Q: The target is a DUF306 domain-containing protein from Acinetobacter: MKKNFLLGCALSSGIIFSACSSTPPEVKVVQANNLAHLQGKVWIVSQIGSQPITYAQNAQTANIEFSPTEARFSGSDSCNRIMGSYQADNLNNISLGQVASTQMACLSNNGQIEQAYQQALQHVAKYTVNHQQLVLLDAEGNALVTFISPIQPR

The starting design is a 68-residue minibinder: NPPGFELRLRPDKGSPEQLVDLAFAMARYFGLPSYRDFLRELRRVIRENYRNDPEARRRAFAFMRERQ

Predicted starting complex, target first:
Amino acid sequence: MKKNFLLGCALSSGIIFSACSSTPPEVKVVQANNLAHLQGKVWIVSQIGSQPITYAQNAQTANIEFSPTEARFSGSDSCNRIMGSYQADNLNNISLGQVASTQMACLSNNGQIEQAYQQALQHVAKYTVNHQQLVLLDAEGNALVTFISPIQPR
Amino acid sequence: NPPGFELRLRPDKGSPEQLVDLAFAMARYFGLPSYRDFLRELRRVIRENYRNDPEARRRAFAFMRERQ
């Protein structure tokens, strides 16, 4: 009988609880790859706030691409070329630095898209992303701009 | 005369050096019609963005000279 093991097993197991279990080891699975989805491809604006964006025939799109190597983004606001700095983590945090743009004459409709897009970019604090969609959000989690990837999901 | 090149930079994000660095990156990446026109426009933008901040303005012009 020698169970003076007092169920020592039980006691020891209870003690291991904190040390070896639990949360930390399992958490390693949550390695997010959001930067890999975000960076290195062109995102086309499909919605600003609650307004879907329809481009006129032959119109330049509003779009953005995040460089994986230079901490810069580049693109167009549908009228002018834009560039700025950014920082993003592998979770959901992003910040945009100063945004520079060219200033050329815009068609009236493109001017509305340009203004709305530039305004939205000023408030970006978070993002969500997968291989099909990017959403830039404000600090409260409200969607500011939704983008689609030109690559079909399959 | 075709429309001139103009820059628009947001004044309250980043340092004066970062603003100047971004402007030069735009010039290099997108190609500009004239380097002289670009420099003129950048000087204008620095004066406007830092109109009430002489220290930031001084830093921006100093960095601009280094990048030239």

A: All structures here are computed, and each effect reflects how a prediction model rates the interface, with nothing measured.

Q: What does E6R do, in a loop near the binder's N-terminus?

A: Computed binding is about the same, so the starting design remains the template. Glu6 rests against the target's Gln103, and their backbones share a hydrogen bond. Arg6 keeps the packing but loses that bond, and the binder's Lys13 loses contact with the target's Gly97. In this background, reversing the charge has little net effect.

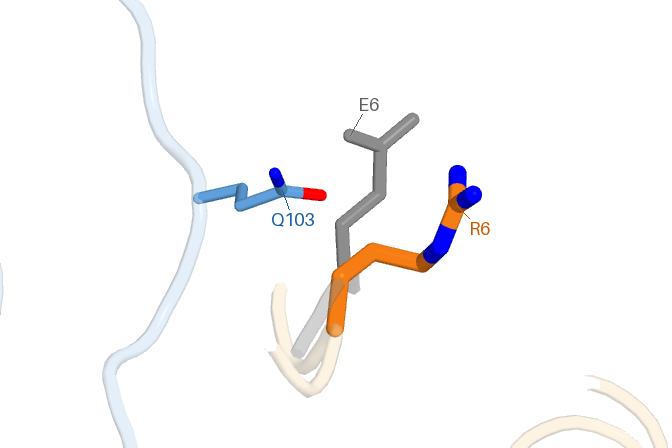
E6R beside the target's Gln103, with the old side chain in gray, the new one in orange and the target in blue. Dashes in these pictures mark polar contacts in a single prediction; a bond that most other predictions lack is treated as absent in the text.

Q: What about M26Q, in the binder's first helix?

A: This variant is a poorer predicted binder and is set aside. Met26 lies against the target's Met83, Ala100 and Ser101. Glutamine is similar in length but ends in a polar amide, which probably suits this largely nonpolar patch less well. The variant cannot be placed reliably on the target, so its contacts are unknown.

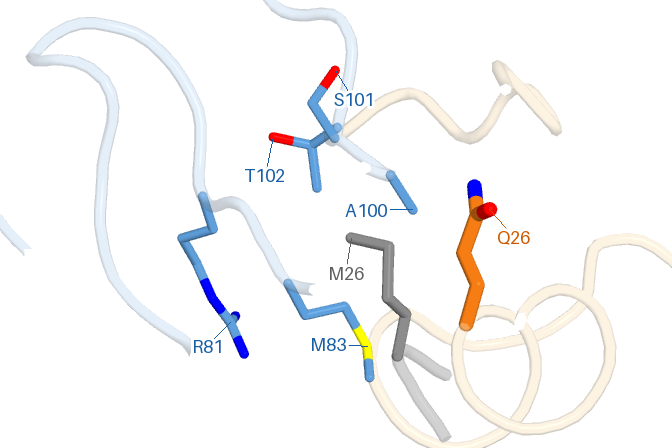
M26Q with the target's Arg81, Met83, Ala100, Ser101 and Thr102.

Q: And M26E?

A: Computed binding goes down, and the template keeps Met26. Again the modelled complex is too uncertain to read. A carboxylate is costly to take out of water, and the target's Met83 and Ala100 would presumably offer it little in return.

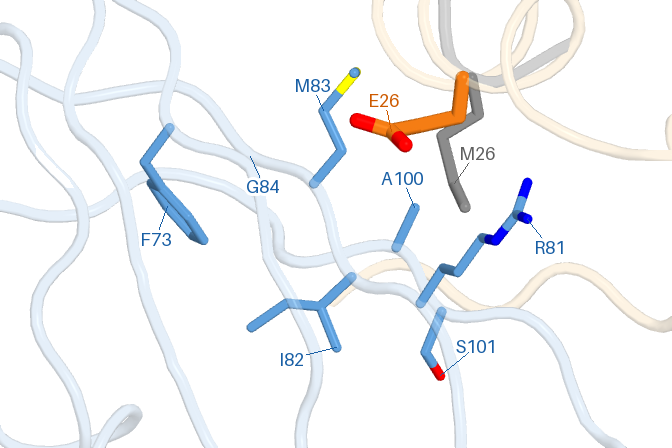
M26E laid onto the earlier design's pose, near target residues including Arg81, Met83, Ala100 and Ser101.

Q: How does G4I fare, in the N-terminal loop?

A: It is predicted to be tolerated, without a gain, so Gly4 stays. Glycine only grazes the target's Gln103, and isoleucine just brushes Thr102 and Gln103. Elsewhere, the binder's Ala25 meets the target's Arg72, while its Lys13 stops leaning on the target's Gln98. The added hydrophobic bulk seems to find little to cover at this edge of the site.

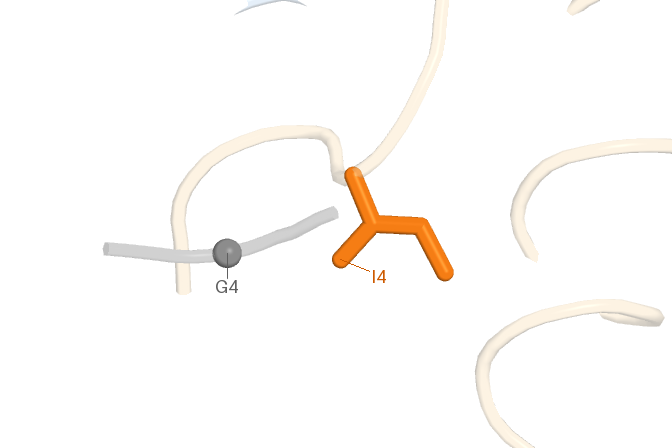
G4I with the old binder laid onto the new pose and no target residue near enough to draw.

Q: What happens with F30M, in the first helix?

A: Computed binding holds level, and Phe30 is retained. Its ring covers the target's Arg81, Ile82 and Met83, whereas methionine reaches toward Thr102. The binder's Met26 takes up the contacts with Arg81 and Ile82, and its Ala25 meets the target's Arg72. This redistribution may make up for the missing ring.

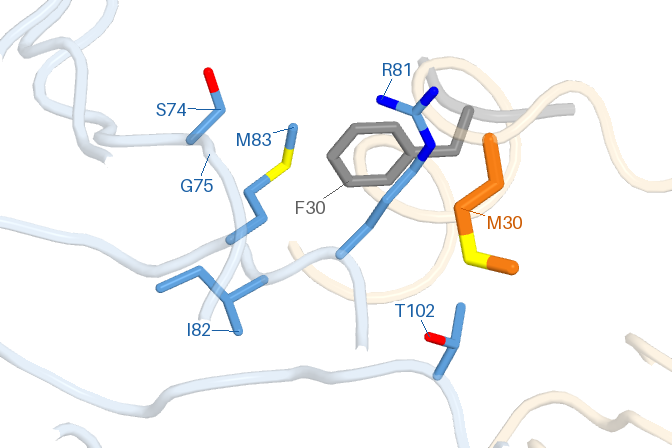
F30M with target residues including Arg81, Ile82, Met83 and Thr102.

Q: And D21P, in the same helix?

A: The substitution is predicted to be damaging and is dropped. Asp21 forms a salt bridge with the target's Arg72, and the proline variant has no dependable placement. Proline removes the charge and also lacks the backbone amide hydrogen that a helix uses for hydrogen bonding. Either could contribute, and this variant cannot separate them.

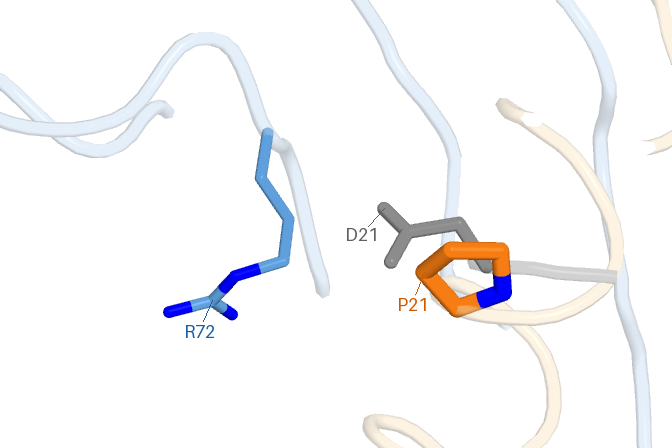
D21P beside the target's Arg72.

Q: What does L7V/L22Y do, changing the first strand and first helix together?

A: It gives a poorer predicted binder, so neither substitution is kept. Leu7 only skims the target's Ser101, but Leu22 nestles among Met83, Gly84, Gln98 and Ala100. The new contacts are unknown because the variant's position is uncertain. Position 22 is the likelier cause given its close packing, though the pair alone cannot establish that.

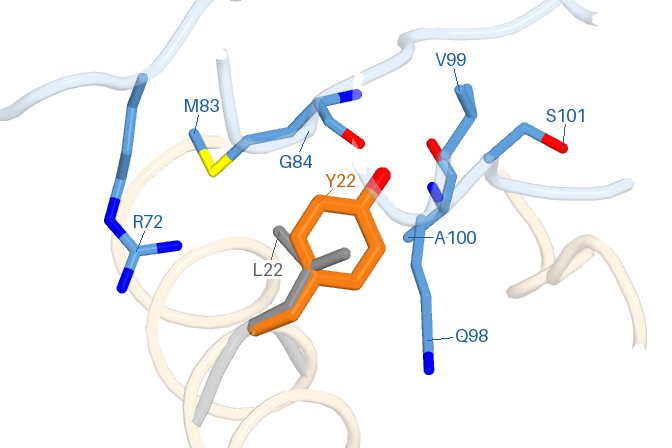
L22Y laid onto the earlier design's pose, among target residues including Met83, Gly84, Gln98 and Ala100.

Q: What about L22Y alone?

A: Computed binding goes down here too, and Leu22 stays. Tyrosine is thus enough to do harm without L7V. There is no trustworthy model of its contacts, but a rigid ring with a hydroxyl is plausibly too large or too polar for the space over the target's Gly84 and Ala100.

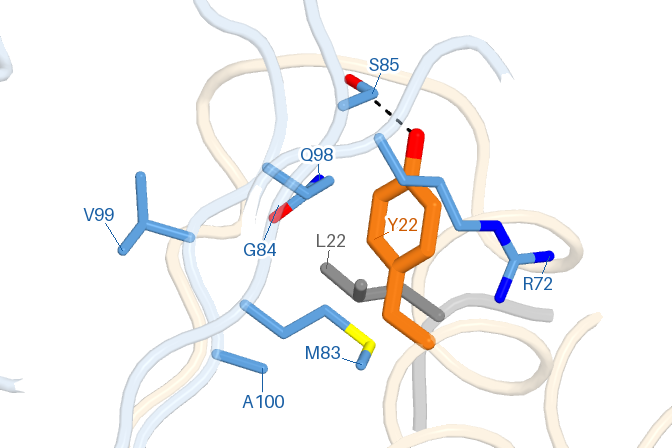
L22Y with target residues including Arg72, Met83, Gly84, Gln98 and Ala100.

Q: How does L9I/Y29E fare, also in the first strand and first helix?

A: This variant is a better predicted binder and becomes the template. Ile9 sits against the target's Ala100 as leucine does, and Glu29 keeps tyrosine's contact with Met83. The differences appear elsewhere. The binder's Arg10 pairs its backbone with that of the target's Val99, its Lys13 hydrogen-bonds to the backbone of the target's Gln122, and its Leu19 backbone bonds to the target's Gln98. Its Asp21 loses the salt bridge to Arg72. Isoleucine favors strands and may steady the pairing, but neither substitution can be credited separately.

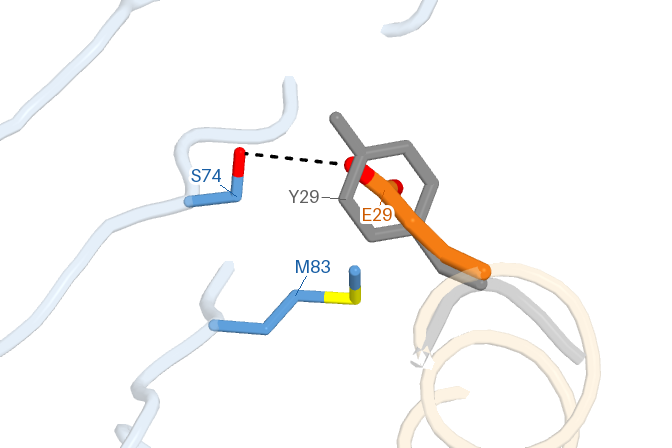
Y29E with the target's Ser74 and Met83.

Q: What does R8Y do in the first strand of this template?

A: Computed binding is essentially unchanged, so Arg8 remains. Tyrosine preserves the backbone hydrogen bond with the target's Ser101 and the contact with Gln103, but gives up the salt bridge to Glu114. The bond from the binder's Lys13 to the target's Gln122 also disappears. The salt bridge therefore looks dispensable, at least while the backbone pairing holds.

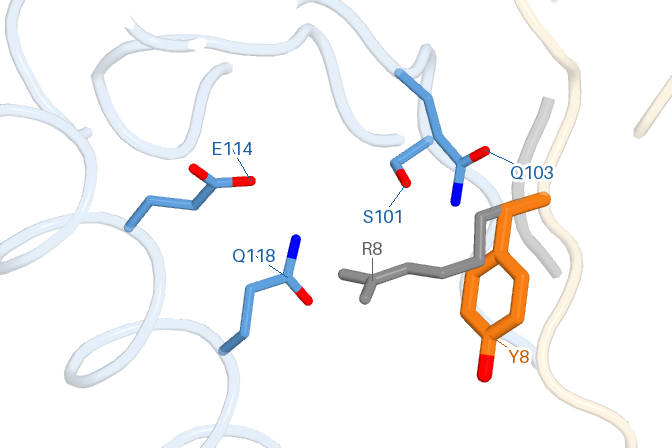
R8Y with the target's Ser101, Gln103, Glu114 and Gln118.

Q: And E6R, with L9I/Y29E in place?

A: Computed binding goes up, and Arg6 joins the template. This time it keeps the backbone hydrogen bond with the target's Gln103 and loses the packing there. The backbones of the binder's Arg10 and Pro11 gain bonds to the target's Gln98, while Arg10 lets go of Val99. Since E6R is neutral in the starting design, its benefit appears to depend on the other substitutions, perhaps through how the strand settles.

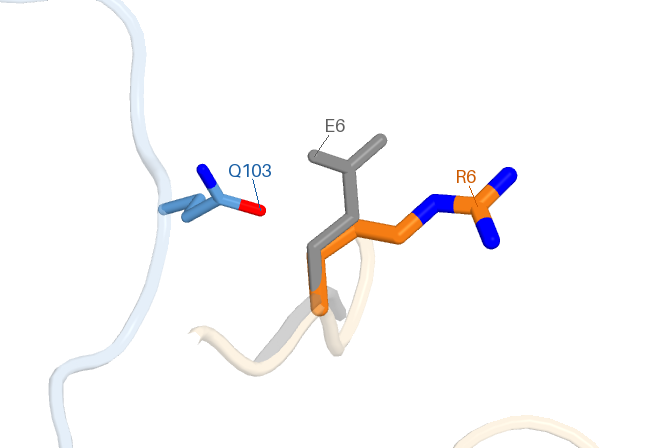
E6R next to the target's Gln103.

Q: What about S15Y/E29I, in the loop after the strand and in the first helix?

A: This is a far poorer predicted binder, and the template stands. Tyr15, like serine, makes only glancing contact with the target's Gln98, and Ile29 still lies against Met83. The binder's Pro11 loses its bond to Gln98, while its Arg6 picks up packing with the target's Gln103. These modest shifts do not explain so large a drop, and either substitution could be responsible.

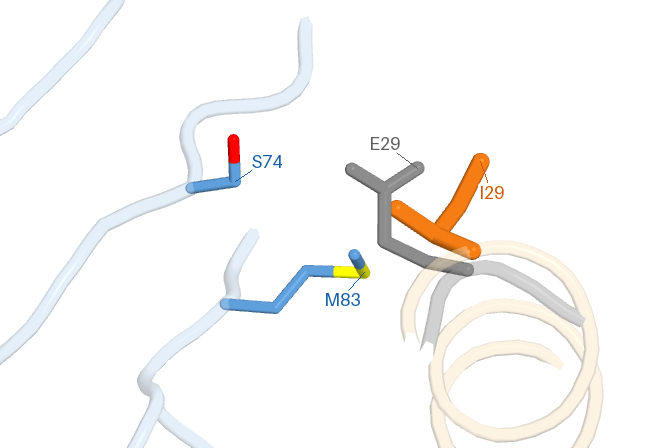
E29I with the target's Ser74 and Met83.

Q: How does L22W fare?

A: It is predicted to be severely damaging, so Leu22 is kept. Leucine fits against the target's Met83, Gly84, Gln98 and Ala100, whereas tryptophan leaves the binder without a reliable docking position. Together with L22Y, this suggests room for a medium aliphatic side chain but too little for a large aromatic one.

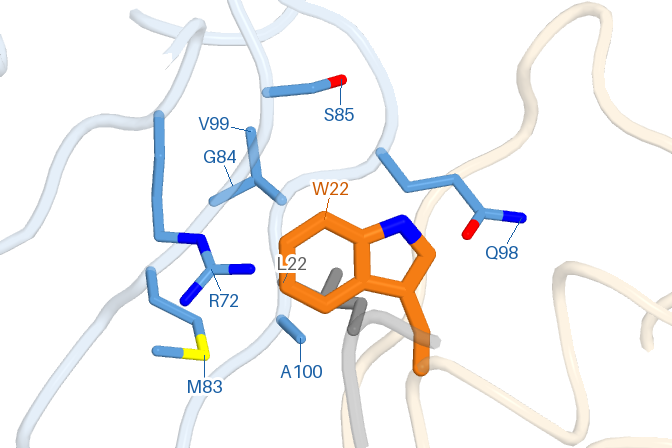
L22W among target residues including Met83, Gly84, Gln98, Val99 and Ala100.

Q: What happens with R10N, in the first strand?

A: The substitution is predicted to be advantageous and is carried forward. The backbone of Arg10 bonds to the target's Gln98, while Asn10 restores the backbone-to-backbone hydrogen bond with Val99. A shorter, uncharged side chain may let this end of the binder's strand line up more easily with the target's.

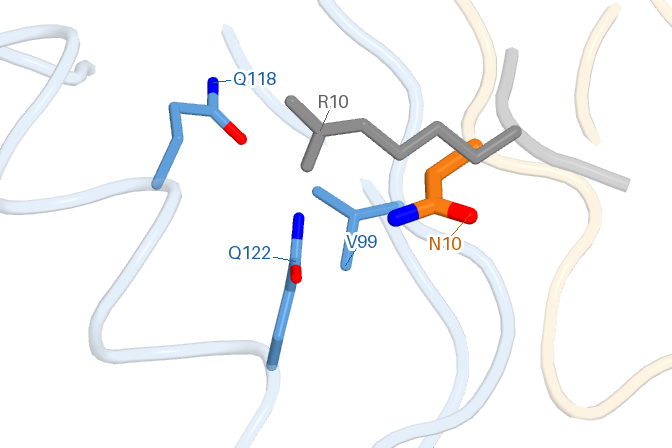
R10N with the target's Val99, Gln118 and Gln122.

Q: Back in the first helix, what does M26I do?

A: It is predicted to be tolerated, and the template is unchanged. Isoleucine meets the same target residues as methionine, namely Met83, Ala100 and Ser101, although the binder's Phe30 loses touch with the target's Ile82. Set beside glutamine and glutamate, this suggests that nonpolar character matters more here than exact shape.

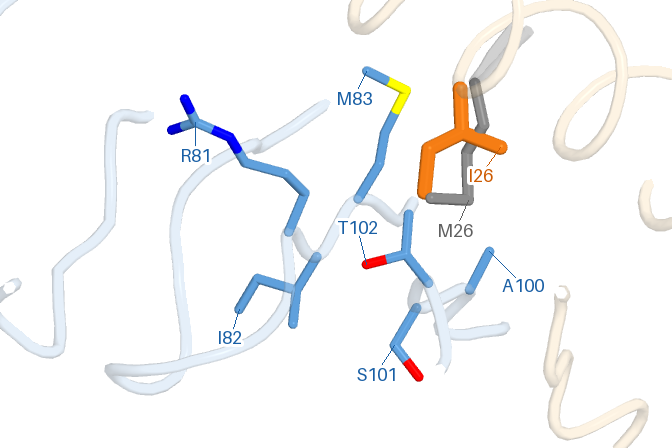
M26I with target residues including Ile82, Met83, Ala100 and Ser101.

Q: And M26A?

A: Computed binding goes up, and Ala26 enters the template. Alanine gives up methionine's close packing and only just reaches the target's Met83 and Ala100. However, the binder's Phe30 now extends over the target's Ala100 and Ser101, and its Glu29 forms a salt bridge with the target's Arg81. A small, helix-friendly residue may let these neighbors settle in, without introducing the polar group that glutamine or glutamate would bring.

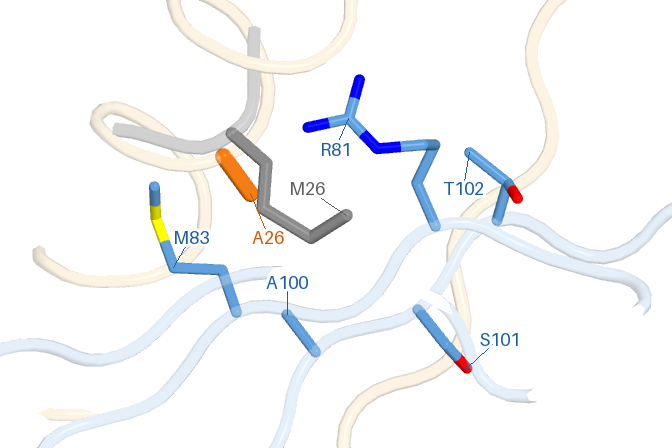
M26A with the target's Arg81, Met83, Ala100, Ser101 and Thr102.

Q: What about R6N/G14K, in the loops on either side of the strand?

A: Computed binding goes down sharply, and neither substitution is adopted. Asn6 keeps the backbone bond with the target's Gln103 but loses arginine's packing. Gly14 lightly touches the target's Gln98, whereas Lys14 finds no lasting partner. The binder's Ile9, Asn10 and Asp12 gain contacts with Gln98 as Pro11 loses its bond there, and its Lys13 releases the target's Gly97 and Gln122. Glycine may permit a loop shape that lysine disfavors, but the effects of the two substitutions cannot be separated.

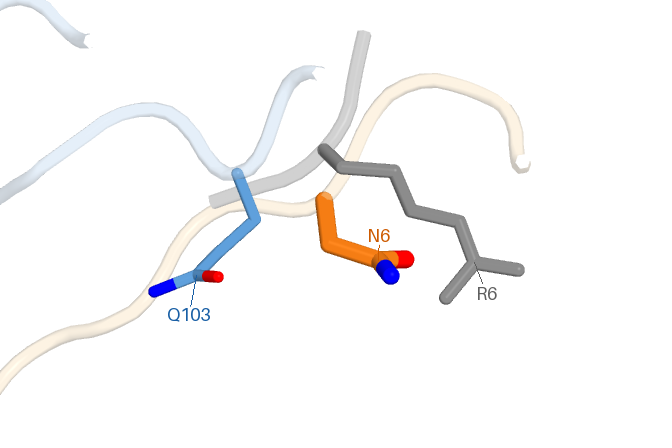
R6N beside the target's Gln103.

Q: Which design comes out best overall?

A: The template carrying E6R/L9I/R10N/M26A/Y29E, which is a far better predicted binder than the start and has a confidently modelled interface. Its sequence is: NPPGFRLRINPDKGSPEQLVDLAFAAAREFGLPSYRDFLRELRRVIRENYRNDPEARRRAFAFMRERQ

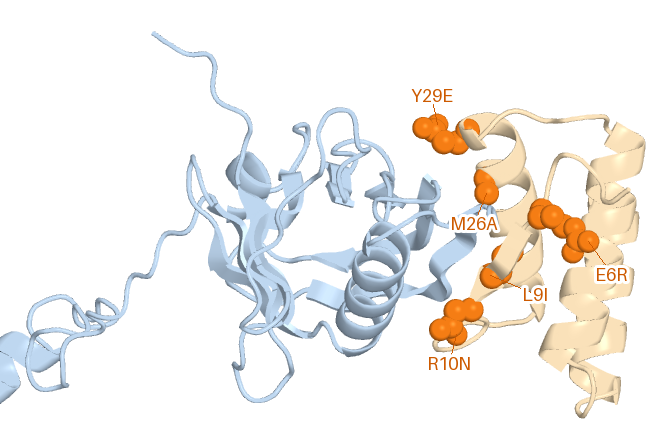
The whole final complex, with the target in pale blue, the binder in pale orange and the side chains that differ from the start as orange spheres.

Q: What does this target want from a binder?

A: The predictions favor a strand paired along the target's backbone, with binder positions 6, 8 and 10 bonding to Gln103, Ser101 and Val99. Asparagine is preferred to arginine at 10, either arginine or tyrosine serves at 8, and arginine at 6 helps once L9I/Y29E is present. An aliphatic residue at 9 covers the target's Ala100. Beyond the strand, the backbones of the binder's Pro11, Ser15 and Leu19 hold the target's Gln98, while its Lys13 reaches Gly97 and Gln122.

They also favor a helix with a nonpolar face over the target's Met83, Gly84 and Ala100. That means leucine at binder position 22, a small alanine at 26 and a large hydrophobic residue such as phenylalanine at 30. At the rim, the binder's acidic Asp21 and Glu29 pair with the target's Arg72 and Arg81.

The predictions argue against large aromatics at 22, glutamine or glutamate at 26, and proline at 21. They also strongly disfavor S15Y/E29I and R6N/G14K as pairs, without showing which member of each does the harm.